Biochemist: The target is the capsid protein of Enterobacteria phage fr: ASNFEEFVLVDNGGTGDVKVAPSNFANGVAEWISSNSRSQAYKVTCSVRQSSANNRKYTVKVEVPKVATQVQGGVELPVAAWRSYMNMELTIPVFATNDDCALIVKALQGTFKTGNPIATAIAANSGIY

The starting design is a 63-residue minibinder: GFMVFPDVEEAKEKGMKLAEEVENEKRREAFKELIEELDPEPGIILVYKVSPNFYVILKIQIS

What does the site look like?

Structural biologist: It takes in the target's strand from Arg83 to Pro93, a loop bearing Phe95 and Ala96, the strands and turn between Ser51 and Lys57, and largely nonpolar helical residues between Asp100 and Ile122. All structures and outcomes here are computed, and none is confirmed by experiment.

Biochemist: What does Q61L do, in the binder's third strand?

Structural biologist: This mutant is expected to be a weaker binder than the start, which remains the running best. Leucine replaces a polar amide, but neither design is placed reliably on the target, so contacts cannot explain the result.

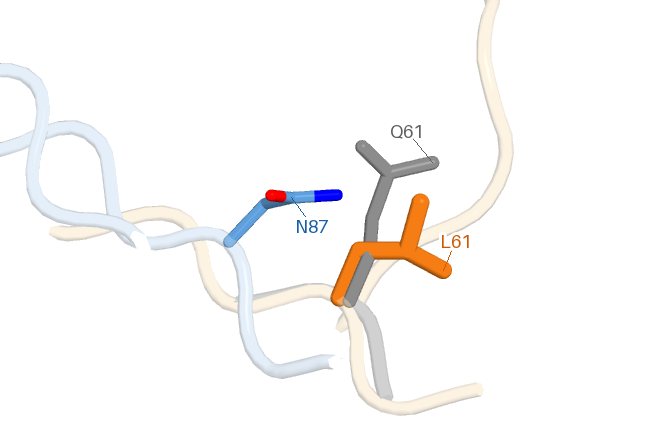
Q61L beside target Asn87, with the old side chain gray, the new one orange and the target blue. Dashes in these pictures mark polar contacts in a single prediction; only those that persist from model to model count as bonds in the text.

Biochemist: And R27H with E29K, in the binder's second helix?

Structural biologist: Together they are expected to make a stronger binder, and both carry forward. The complex now has a well-defined arrangement, with binder His27 against target Phe95 and binder Lys29 grazing target Asn54. This pair alone cannot tell us which change matters.

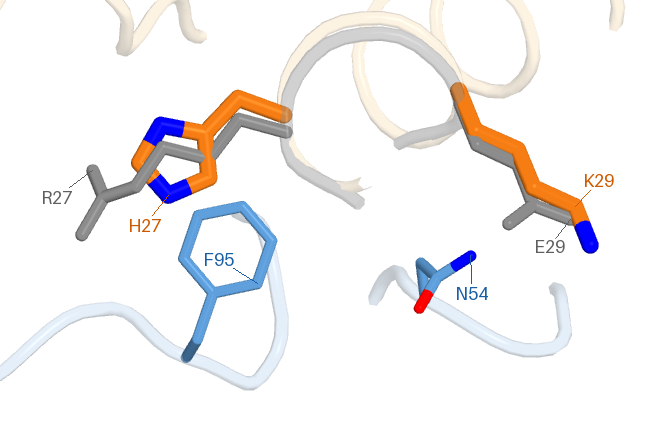
R27H and E29K with target Asn54 and Phe95.

Biochemist: What about F54L and K59E, in the third strand?

Structural biologist: A weaker binder is expected, with no dependable placement. In the running best, binder Phe54 rests against target Pro93, Phe95, Ala96 and Asp100, and binder Lys59 pairs its backbone with target Glu89. Leucine may cover that patch less well, or the new glutamate may repel Glu89.

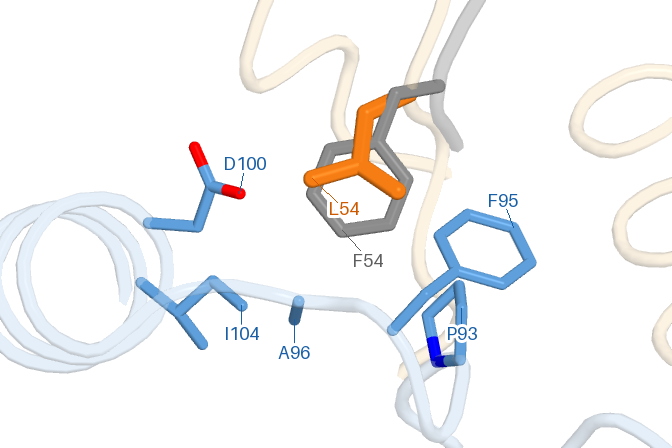
F54L among target Pro93, Phe95, Ala96, Asp100 and Ile104.

Biochemist: How does K26Y with E37S fare, in the second helix?

Structural biologist: It is expected to be a weaker binder. Beforehand, binder Lys26 lies against target Phe95, and binder Glu37 hydrogen-bonds to target Ser51 and Ser52; afterward, the docking is uncertain. Serine may be too short for those bonds, though the bulky tyrosine could also be responsible.

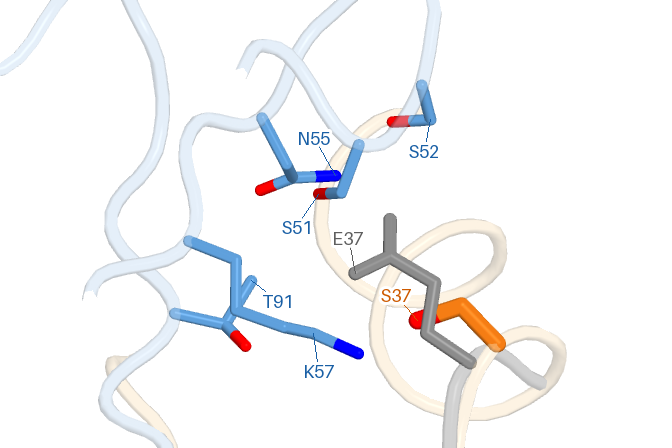
E37S with target Ser51, Ser52, Asn55, Lys57 and Thr91.

Biochemist: And A30L together with E37H?

Structural biologist: That mutant is expected to be a far weaker binder, and its position is unresolved. Binder Ala30 nestles against target Asn54 and Phe95, with a backbone hydrogen bond to Asn55, so leucine may crowd it. Histidine also removes the carboxylate of binder Glu37, and I cannot separate the two effects.

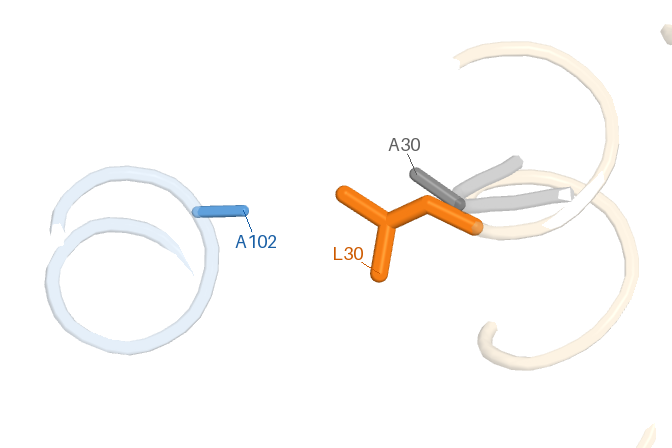
A30L near target Ala102, with the old binder superimposed on the new pose.

Biochemist: What happens with I57F and S63N?

Structural biologist: The expectation is a weaker binder, without a reliable fit. Binder Ile57 and Ser63 form backbone hydrogen bonds with target Thr91 and Tyr85 respectively, as neighboring strands do in a sheet. Such bonds need no particular side chain, so either change might disturb the pairing indirectly.

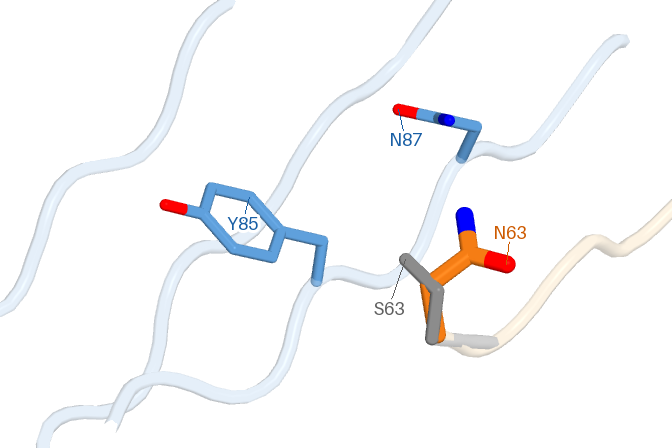
S63N beside target Tyr85 and Asn87.

Biochemist: What does E33Y do by itself?

Structural biologist: It is expected to give a much weaker binder. From the second helix, binder Glu33 hydrogen-bonds to target Ser52 and Asn54, including the latter's backbone. With tyrosine, no trustworthy complex emerges. A compact carboxylate accepting several hydrogen bonds probably suits this polar turn better than a large ring.

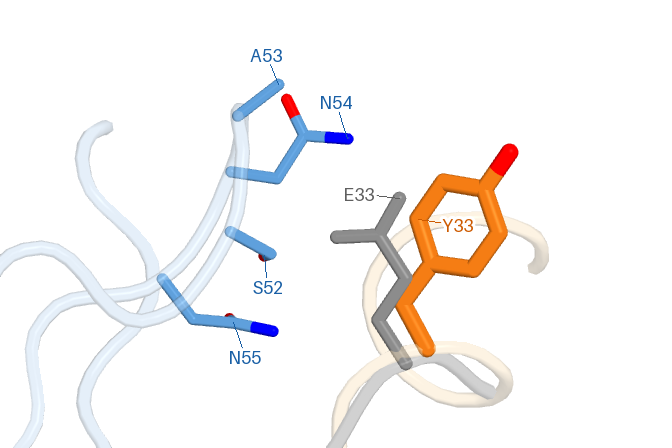
E33Y with target Ser52, Ala53, Asn54 and Asn55.

Biochemist: Back at position 61, what about Q61T?

Structural biologist: Predicted binding is about the same, so the running best stands. Threonine keeps the backbone pairing with target Asn87 but loses glutamine's additional hydrogen bond to it, and some packing shifts elsewhere. That extra bond appears dispensable.

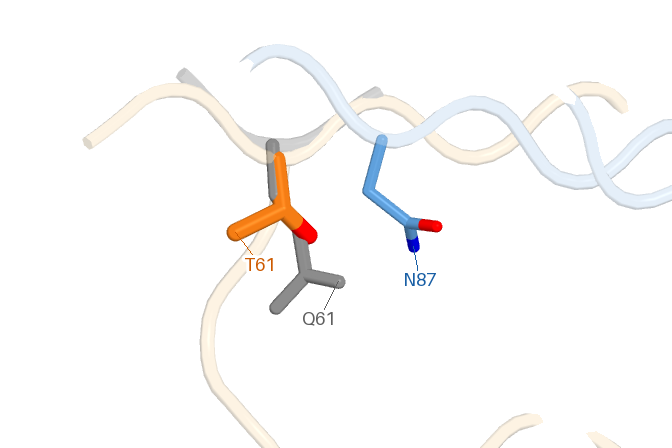
Q61T next to target Asn87.

Biochemist: What if H27R restores the original arginine?

Structural biologist: Then it is expected to be a weaker binder. The placement becomes uncertain even with binder Lys29 present, which isolates a contribution from His27. Its ring may sit against target Phe95 more snugly than a long, flexible arginine.

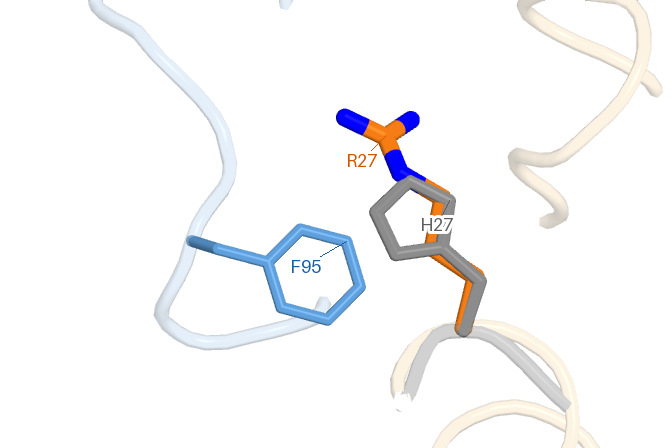
H27R beside target Phe95.

Biochemist: How about V50F, in the binder's second strand?

Structural biologist: This is expected to be a stronger binder and becomes the running best. Valine touches only target Ile104, whereas phenylalanine also reaches Leu103 and Ala107. Binder Phe54 gains contact with Ile104 too, although binder Ala30 and Val56 lose some packing. The larger ring plausibly buries more of this nonpolar helix face.

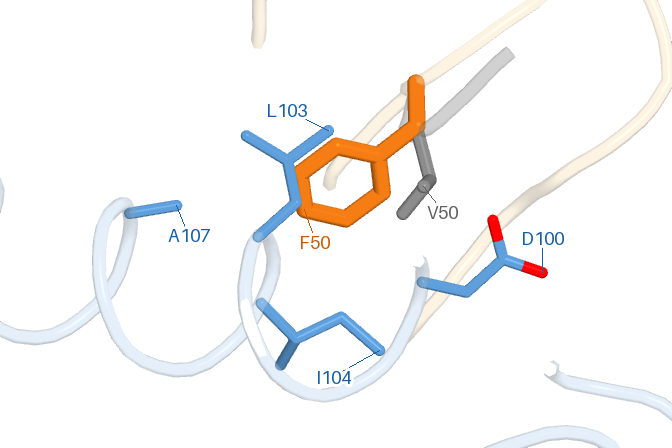
V50F with target Asp100, Leu103, Ile104 and Ala107.

Biochemist: And S63H, at the binder's C-terminus?

Structural biologist: It is expected to be a comparable binder and is not kept. Histidine retains the backbone pairing with target Tyr85 and adds a hydrogen bond and packing there. Extra contacts at a chain end may be worth little.

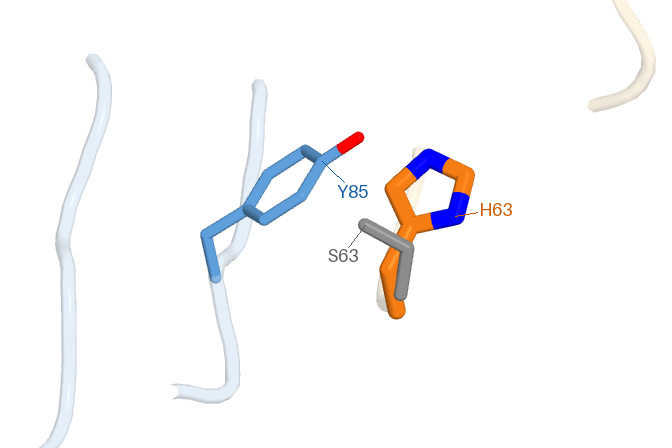
S63H beside target Tyr85.

Biochemist: What does reversing a charge with K29D do?

Structural biologist: Expected binding is essentially unchanged, and binder Lys29 stays. Either side chain only brushes target Asn54, so charge here seems unimportant. That fits His27 being the useful half of the earlier pair.

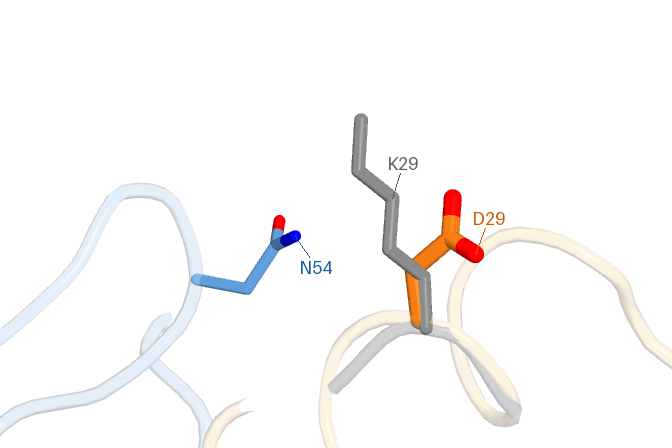
K29D near target Asn54.

Biochemist: What about adding a hydroxyl with F50Y?

Structural biologist: A far weaker binder is expected. Binder Phe50 lies against target Leu103, Ile104 and Ala107, while the tyrosine mutant has no settled position. My inference is that this nonpolar patch offers the hydroxyl too little room or no hydrogen-bond partner.

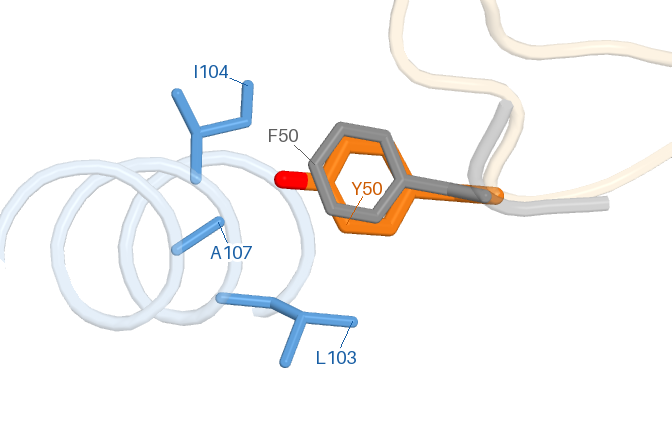
F50Y with target Leu103, Ile104 and Ala107.

Biochemist: And Y48S, on the same strand?

Structural biologist: That is expected to be a much weaker binder, with uncertain docking. Binder Tyr48 leans on target Ala107 and hydrogen-bonds to Thr111. Serine has a hydroxyl too, but presumably lacks the reach and packing surface that the ring supplies.

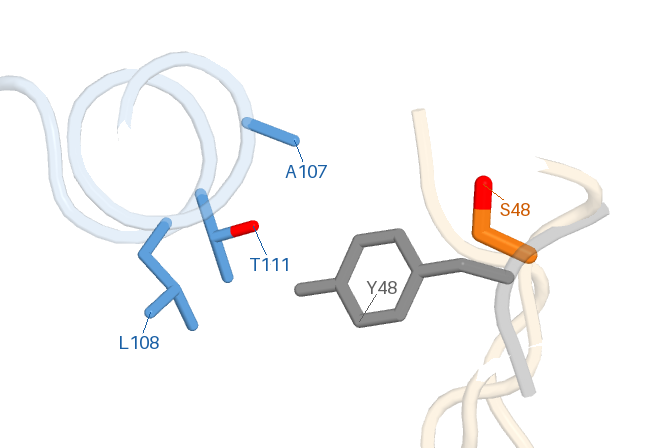
Y48S with target Ala107, Leu108 and Thr111.

Biochemist: How does Y55I fare, in the third strand?

Structural biologist: It is expected to be a far weaker binder. Local contacts do not explain this, since both residues merely skim target Pro93. Elsewhere, binder Glu37 loses its salt bridge to target Lys57, and binder Gln61 a hydrogen bond to target Asn87. Perhaps the tyrosine helps position the binder's own helix.

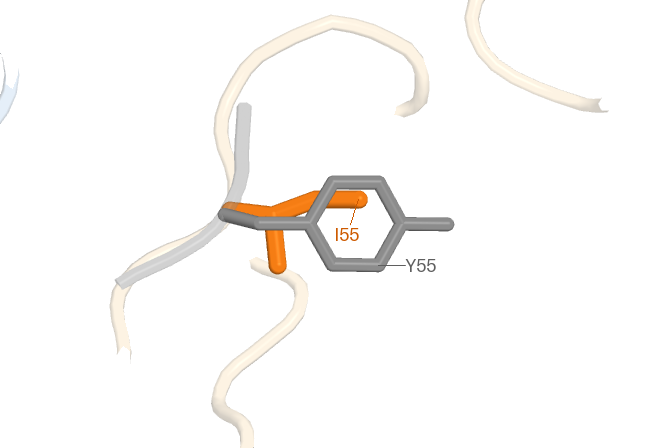
Y55I, with no target residue near enough to draw.

Biochemist: What does S63Q do?

Structural biologist: A binder of similar strength is expected, so serine stays. Glutamine keeps the same backbone pairing with target Tyr85. As with histidine, the main chain seems to do the work.

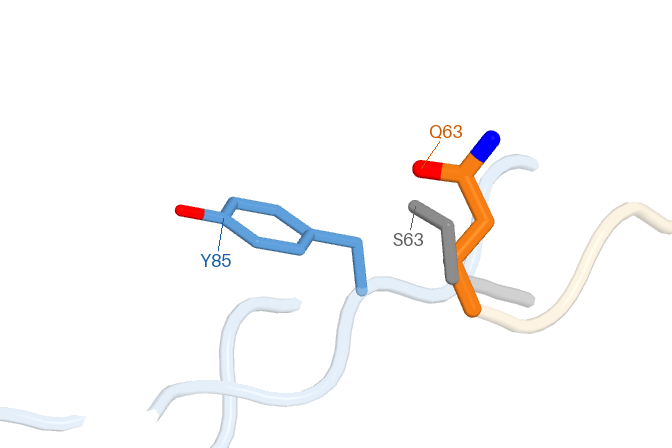
S63Q next to target Tyr85.

Biochemist: And L34M, in the second helix?

Structural biologist: This mutant is expected to be a far stronger binder and becomes the running best. Leucine contacts only target Thr91, while methionine also reaches Asn55, Ile92 and Pro93. Its longer, unbranched side chain probably adapts better to the space between the target's strands.

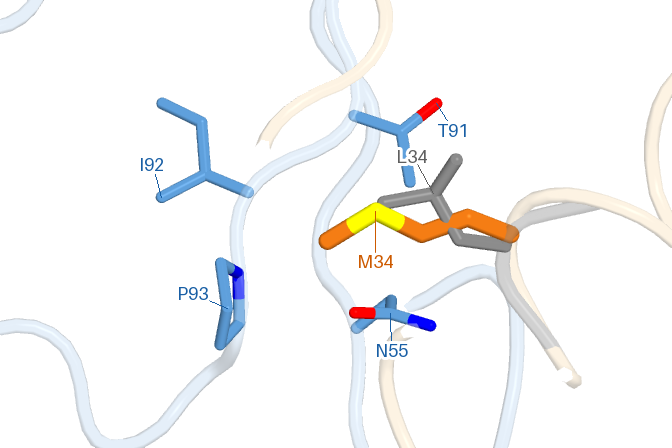
L34M among target Asn55, Thr91, Ile92 and Pro93.

Biochemist: What about K26E?

Structural biologist: Predicted binding stays about level, and the change is not kept. Glutamate lies against target Phe95 as lysine does, and binder Phe54 gains contact with that ring. Position 26 probably contributes through its side-chain carbons, whichever charge they carry.

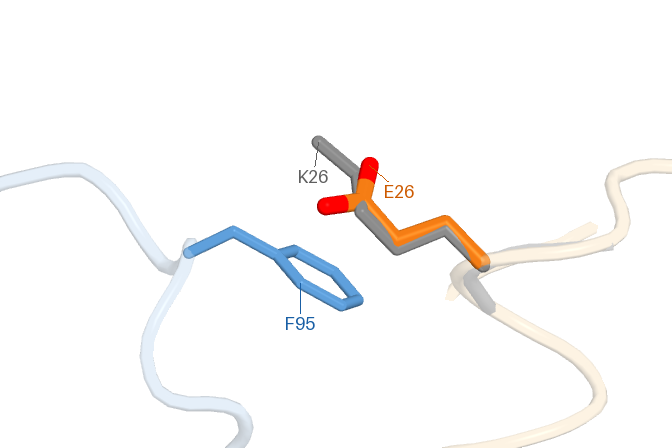
K26E beside target Phe95.

Biochemist: Which design comes out best overall?

Structural biologist: The one carrying R27H, E29K, L34M and V50F, which is expected to be a far stronger binder than the start and has a confidently predicted interface: GFMVFPDVEEAKEKGMKLAEEVENEKHRKAFKEMIEELDPEPGIILVYKFSPNFYVILKIQIS

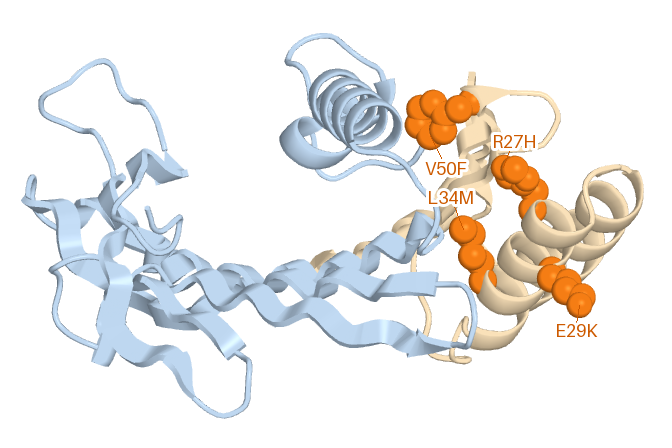
The whole final complex, with the target pale blue, the binder pale orange and side chains that differ from the start as orange spheres.

Biochemist: So what does this target want from a binder?

Structural biologist: The predictions favor a strand that extends the target's sheet, with binder positions 57, 59, 61 and 63 pairing through their backbones with target Thr91, Glu89, Asn87 and Tyr85. Between them, nonpolar binder Leu58, Ile60 and Ile62 meet target residues including Met86, Met88, Phe112 and Ile122.

Against the target's helix they favor aromatic binder residues: Phe50 on the nonpolar patch, Tyr48 where its hydroxyl reaches Thr111, and probably Phe54. On the binder's second helix, they favor His27 against target Phe95, flexible Met34 against target Thr91 to Pro93, and a Glu33 carboxylate at the polar turn. Small Ala30 and acidic Glu37 look useful too, though neither is changed alone.

They disfavor a hydroxyl on the ring at binder position 50, serine at 48, tyrosine at 33, arginine at 27, leucine at 61, and isoleucine at 55 despite its slight contact. Charge reversal at 26 or 29 is tolerated, as are some polar replacements at 61 and 63, with no predicted gain.